Antibody Fv design against a DUF937 domain-containing protein

The binder covers a loop of the target, a DUF937 domain-containing protein from an Actinomycetes bacterium, together with acidic patches on nearby helices. The loop offers charged side chains at one end and hydrophobic ones at the other. All structures and binding outcomes here are computed, not measured.

Target sequence: MSAIDEVKQLIRDRDLSGITQKFRESGLDEQVSSWISKGENLPVVGDQIEKALGNDVVSGIAAKLGITTSQAADEIAQAVPEVVDELTPDGELPRTAS

Starting Fv: VH: QVQLQESGPGLVKPSETLSLTCTVSGGSISSDTNFWGWIRQPPGKGLEWIGSIYYSEITKYNPSLKSRVTISVDTSKNQFSLKMNSMTAADTAVYYCARPNFSFDNPKSPNFRSSFLYWGQGTLVTVSS VL: QSALTQPPSVSGAPGQRVAISCTGSSANIGRKSDVHWYQQLPRTAPKLLIYGDDERPSGVPDRFSGSQSGTSASLVITGLQPEDEADYFCQSYDKSRKINVFGTGTKVTVL

HC and LC mark the binder's heavy and light chains, each numbered sequentially; residues with neither prefix belong to the target. At the start, HC Tyr54, HC Lys60 and LC Tyr93 surround Glu40 in the loop. The HC also covers Leu42, Pro43 and Val45, while basic LC residues pair with Glu82, Asp85 and Asp90.

Round 1. With proline in place of HC Ile58 and glutamate in place of LC Gly30, predicted affinity falls sharply. HC Ile58, in CDR-H2, rests against Pro43 and Val45, and LC Gly30, in CDR-L1, grazes Lys38. The variant cannot be placed reliably on the target, so its contacts are unknown. Proline may distort a hydrophobic contact site, but either substitution could be responsible. The starting design remains the current lead.

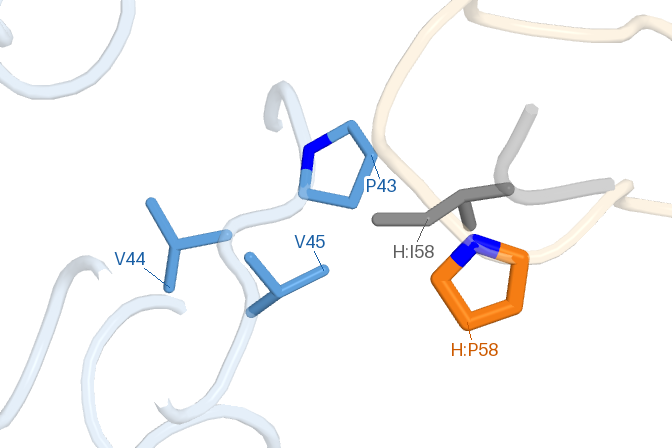
Proline in place of HC Ile58, overlaid on the earlier pose, with the old side chain gray, the new one orange and target Pro43, Val44 and Val45 blue. In every panel, a dashed line is a polar contact in that particular model; a bond that most other predictions lack is treated as absent in the text.

Round 2. The variant with tryptophan in place of HC Lys60 and proline in place of LC Ser33 is expected to lose much of its affinity. HC Lys60, in CDR-H2, forms a salt bridge with Glu40 and a hydrogen bond to the Asn41 backbone; LC Ser33 only brushes Lys38 and Gly39. No dependable binding mode emerges. Tryptophan cannot supply the charge and proline may strain CDR-L1, though their effects are not separated.

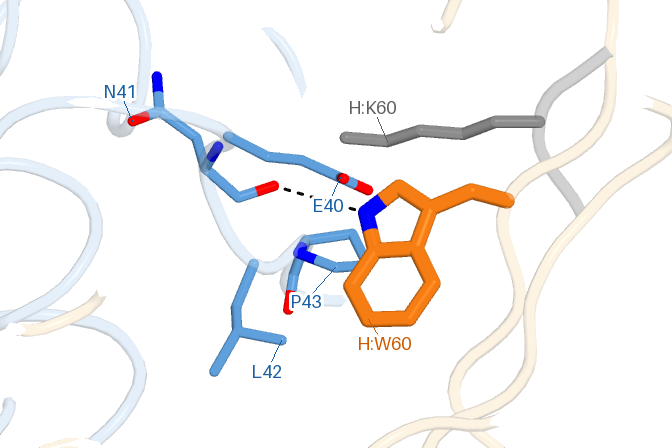
Tryptophan in place of HC Lys60, with target Glu40, Asn41, Leu42 and Pro43.

Round 3. Introducing histidine in place of HC Asn34 leaves computed affinity about unchanged. Neither side chain at this CDR-H1 position engages the target consistently, which may explain the tolerance. LC Lys32 loses its packing against Asp85, and the substitution is not kept.

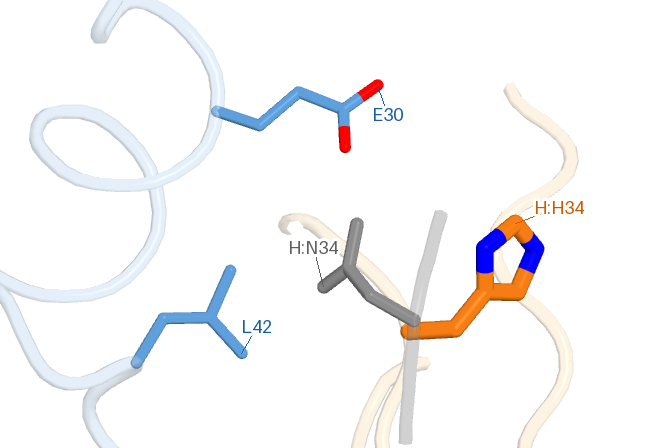
Histidine in place of HC Asn34, with target Glu30 and Leu42.

Round 4. The modelled complex with tyrosine in place of HC Phe104 and leucine in place of HC Asn111 is likely about as tight as the current lead's. The original CDR-H3 residues lie against Glu30 and Ser37, respectively, and their replacements hardly reach those partners. HC Phe112 gains contact with Glu40, perhaps compensating. The pair is set aside.

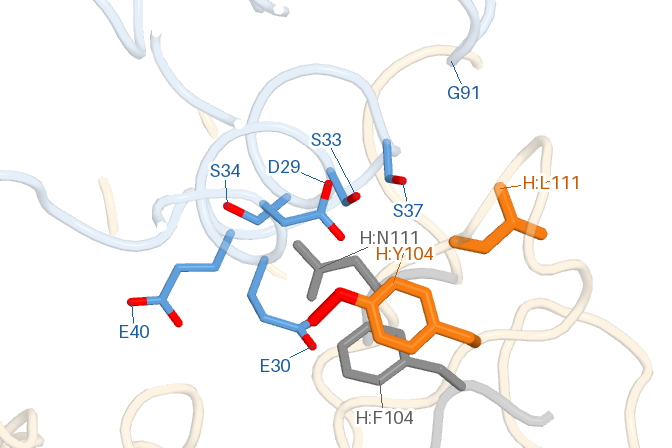
Tyrosine in place of HC Phe104 and leucine in place of HC Asn111, with target residues including Glu30, Ser37 and Glu40.

Round 5. On this prediction, glutamine in place of LC Lys32 and glycine in place of LC Ser33 would make binding far weaker. LC Lys32 forms a salt bridge with Asp85, leans on Pro89 and hydrogen-bonds to the backbones of Gly39 and Thr88, whereas LC Ser33 makes only glancing contact. The variant's position on the target is uncertain. Lost charge, a more flexible CDR-L1, or both could account for the drop.

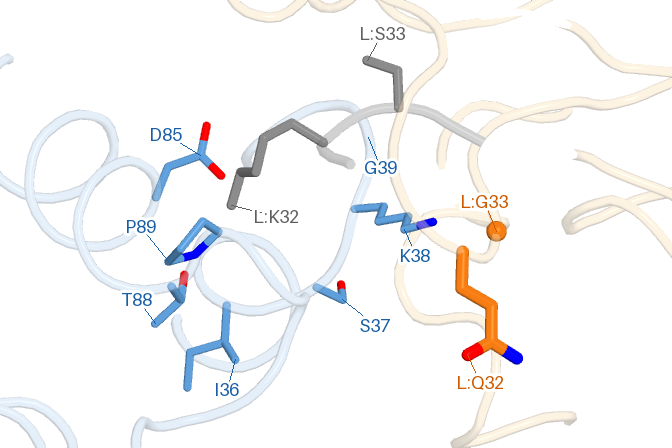
Glutamine in place of LC Lys32 and glycine in place of LC Ser33, overlaid on the earlier pose near target Lys38, Gly39, Asp85, Thr88 and Pro89.

Round 6. In the variant with tyrosine in place of HC Phe104 and glutamate in place of LC Asp34, predicted recognition of the target is better. HC Tyr104 gives up the contact with Glu30, and LC Glu34, in CDR-L1, stays against Lys38 without the aspartate's salt bridge. These local losses do not explain the gain, although a new hydrogen bond from HC Ser114 to Glu40 may contribute. Neither substitution is tested alone, and both enter the current lead.

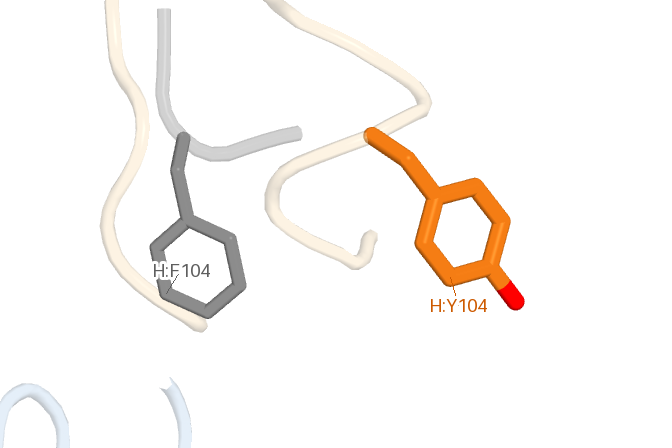
Tyrosine in place of HC Phe104, with the previous binder overlaid on the new pose.

Round 7. With arginine in place of HC Tyr54 and threonine in place of HC Ser103, affinity is predicted to decrease. HC Tyr54, in CDR-H2, hydrogen-bonds to Glu40 and covers Leu42 and Pro43; arginine instead pairs with Glu30. In CDR-H3, threonine loses the serine's hydrogen bond to Glu30. New backbone hydrogen bonds from HC Pro110 to Ser37 and HC Phe112 to Glu40 apparently fail to make up the difference, and the current lead stands.

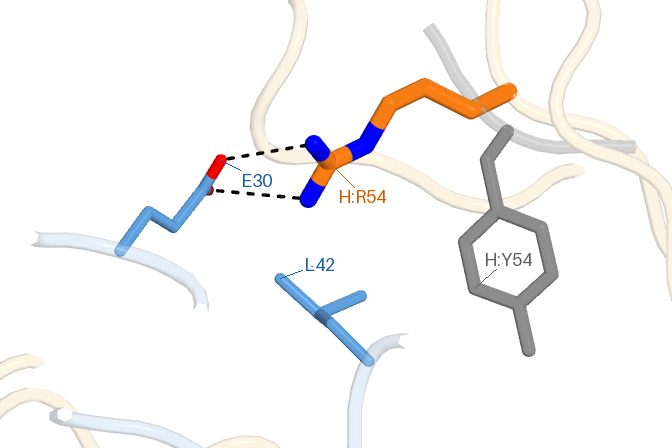
Arginine in place of HC Tyr54 near target Glu30 and Leu42, with the previous binder overlaid on the new pose.

Round 8. The variant with aspartate in place of HC Pro110 is predicted to lose a great deal of affinity. The proline has no persistent target contact, and the variant yields no trustworthy arrangement, so contacts offer no explanation. Proline may hold CDR-H3 in shape, or the acidic target may repel the added negative charge.

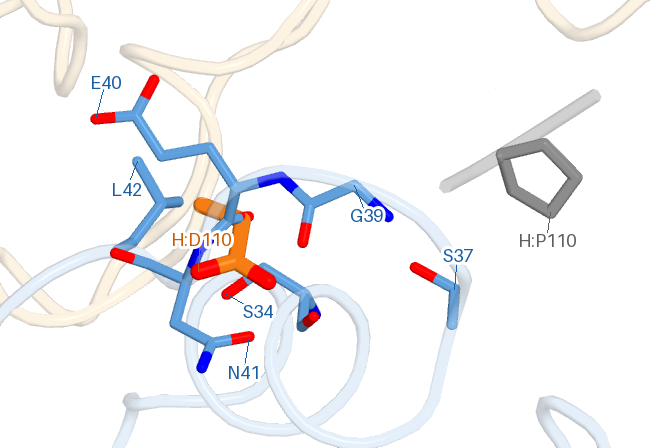
Aspartate in place of HC Pro110, overlaid on the earlier pose near target Ser34, Ser37, Glu40 and Leu42.

Round 9. Introducing leucine in place of HC Tyr55 and tyrosine in place of HC Lys60 greatly decreases modelled affinity. HC Tyr55 hydrogen-bonds to Gln31 and Gln48, which a leucine side chain cannot do, and tyrosine cannot reproduce the lysine's salt bridge with Glu40. How the variant sits is unresolved. As in round 2, losing HC Lys60 accompanies a large drop, but a second substitution clouds the attribution.

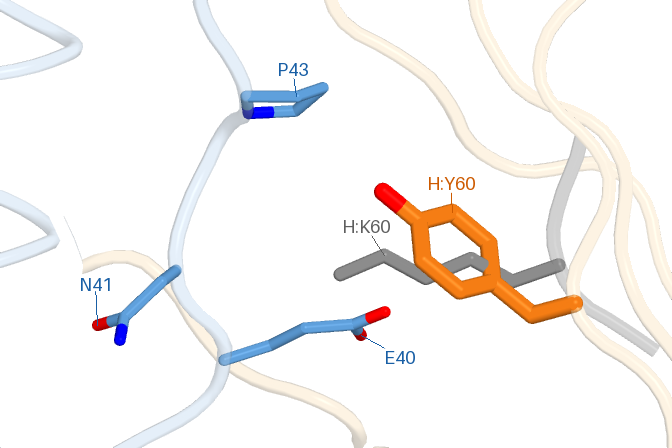
Tyrosine in place of HC Lys60, with target Glu40, Asn41 and Pro43.

Round 10. The complex with alanine in place of HC Ser56 is predicted to be tighter than the current lead's. This CDR-H2 serine skims Val45, while alanine has no regular partner. The benefit may be indirect: neighbouring HC Tyr55 trades its hydrogen bond to Gln48 for one to Glu30 and settles against Gln31. HC Phe112 loses contact with Ser34. The alanine is carried forward.

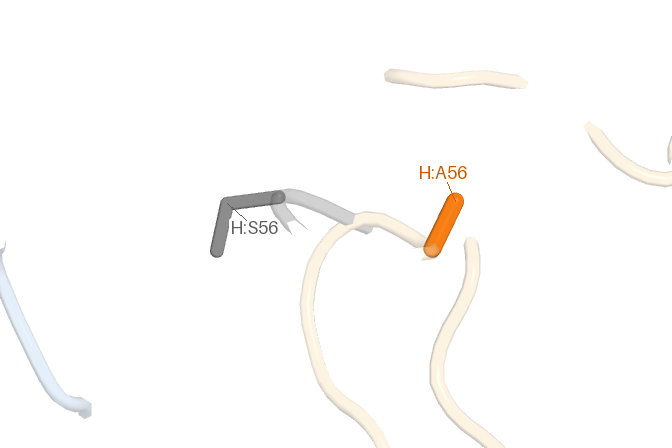
Alanine in place of HC Ser56, with the previous binder overlaid on the new pose.

Round 11. On this prediction, asparagine in place of HC Tyr54 would make binding much weaker. The tyrosine hydrogen-bonds to Glu40 and lies across Glu40, Leu42 and Pro43; the variant finds no convincing fit. Asparagine can form hydrogen bonds but probably lacks the reach and nonpolar surface needed here. That reading also fits round 7, where arginine abandons this patch.

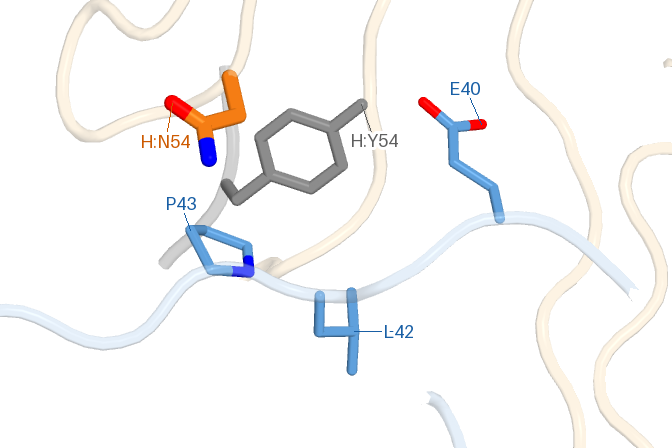
Asparagine in place of HC Tyr54, with target Glu40, Leu42 and Pro43.

Round 12. In the variant with glycine in place of LC Ser33, computed recognition is far poorer. Locally, only a faint contact with Gly39 disappears. However, LC Lys32 loses a hydrogen bond to the Asp85 backbone, and HC Tyr55 shifts toward Pro43, losing its bond to Glu30 and its packing against Gln31. Glycine may loosen CDR-L1 and disturb the wider fit. Since it suffices for a large drop here, round 5 cannot be blamed on the lost lysine alone.

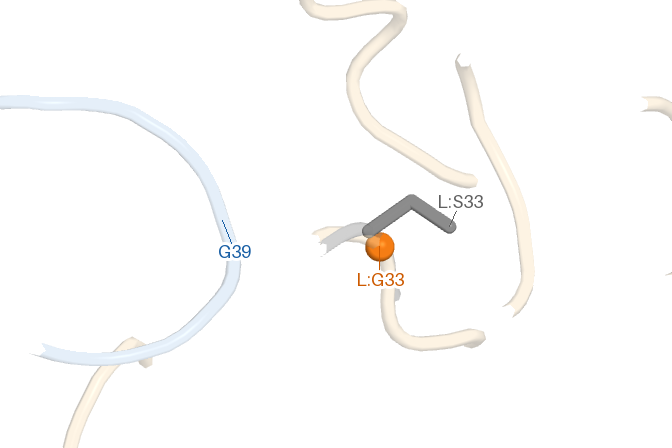
Glycine in place of LC Ser33, with target Gly39.

Round 13. With isoleucine in place of LC Arg31 and asparagine in place of LC Tyr93, affinity is expected to stay put. In the current lead, LC Arg31 rests on Pro89 without its initial salt bridge to Asp90, and isoleucine does likewise. In CDR-L3, asparagine retains the tyrosine's contact with Glu40. Preserved packing plausibly explains the tolerance, and neither substitution is adopted.

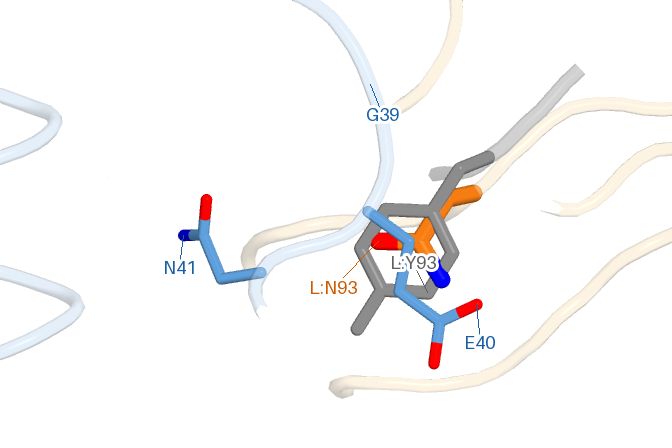
Asparagine in place of LC Tyr93, with target Gly39, Glu40 and Asn41.

Round 14. The modelled complex with histidine in place of both HC Asn111 and LC Asn100 is likely tighter than the current lead's. HC Asn111 by now lacks a stable partner, and LC Asn100, in CDR-L3, scarcely meets Glu40. HC His111 packs against and hydrogen-bonds to Ser37, and LC His100 does the same with Glu40. HC Ser114 also gains a bond to the Glu40 backbone. The larger polar rings seem to bridge gaps that asparagine leaves, though their shares are unknown. Both join the current lead.

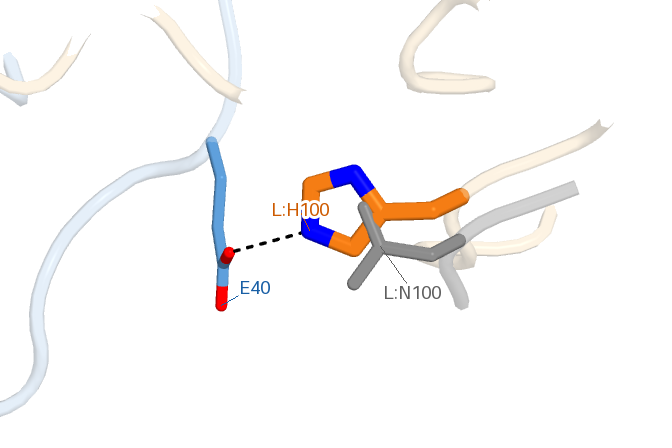
Histidine in place of LC Asn100, with target Glu40.

Round 15. Introducing histidine in place of HC Phe112 decreases predicted affinity. This CDR-H3 phenylalanine lies against Glu40 and Leu42, whereas histidine holds neither. HC His111 and HC Tyr55 also lose their hydrogen bonds to Ser37 and Glu30, respectively, though some new contacts form. The smaller, more polar ring probably suits Leu42 less well, and the phenylalanine stays.

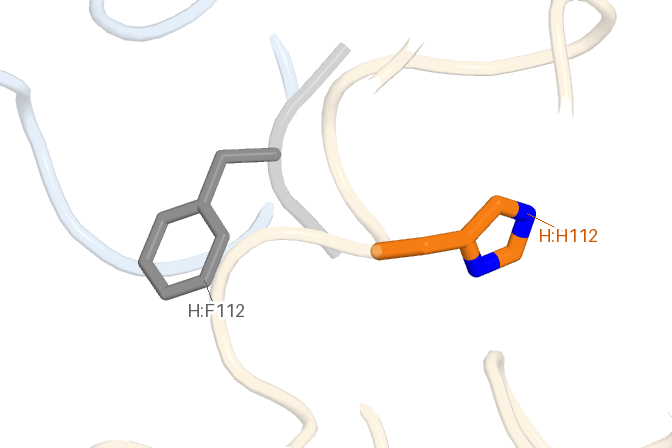
Histidine in place of HC Phe112, with the previous binder overlaid on the new pose.

The best design is the lead from round 14, carrying HC Ala56, HC Tyr104, HC His111, LC Glu34 and LC His100. It is predicted to bind far better than the start, with a confidently modelled interface.

Final Fv: VH: QVQLQESGPGLVKPSETLSLTCTVSGGSISSDTNFWGWIRQPPGKGLEWIGSIYYAEITKYNPSLKSRVTISVDTSKNQFSLKMNSMTAADTAVYYCARPNFSYDNPKSPHFRSSFLYWGQGTLVTVSS VL: QSALTQPPSVSGAPGQRVAISCTGSSANIGRKSEVHWYQQLPRTAPKLLIYGDDERPSGVPDRFSGSQSGTSASLVITGLQPEDEADYFCQSYDKSRKIHVFGTGTKVTVL

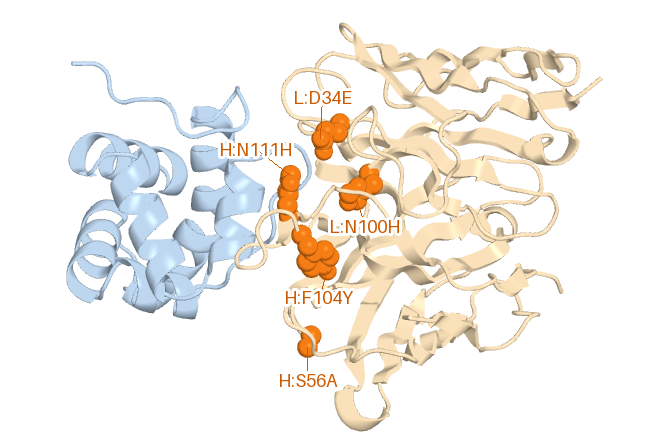
The final complex, with the target pale blue, the binder pale orange and side chains that differ from the start as orange spheres.

The predictions favor a binder that surrounds Glu40 with a positive charge and hydrogen-bonding partners, here HC Lys60, HC Tyr54, HC Ser114 and LC His100. The stretch from Leu42 to Val45 suits aromatic and aliphatic cover from HC Phe35, HC Tyr54, HC Ile58 and HC Phe112, with single substitutions supporting the rings at HC 54 and HC 112. LC Lys32 and LC Lys95 complement Asp85, while the polar rings of HC Tyr55 and HC His111 reach Glu30, Gln31 and Ser37.

They disfavor smaller polar residues at HC 54 or HC 112 and, less conclusively, aromatic replacements for HC Lys60. They also argue against aspartate in place of HC Pro110 and glycine in place of LC Ser33, positions that make little contact but may maintain the shape of the binding loops.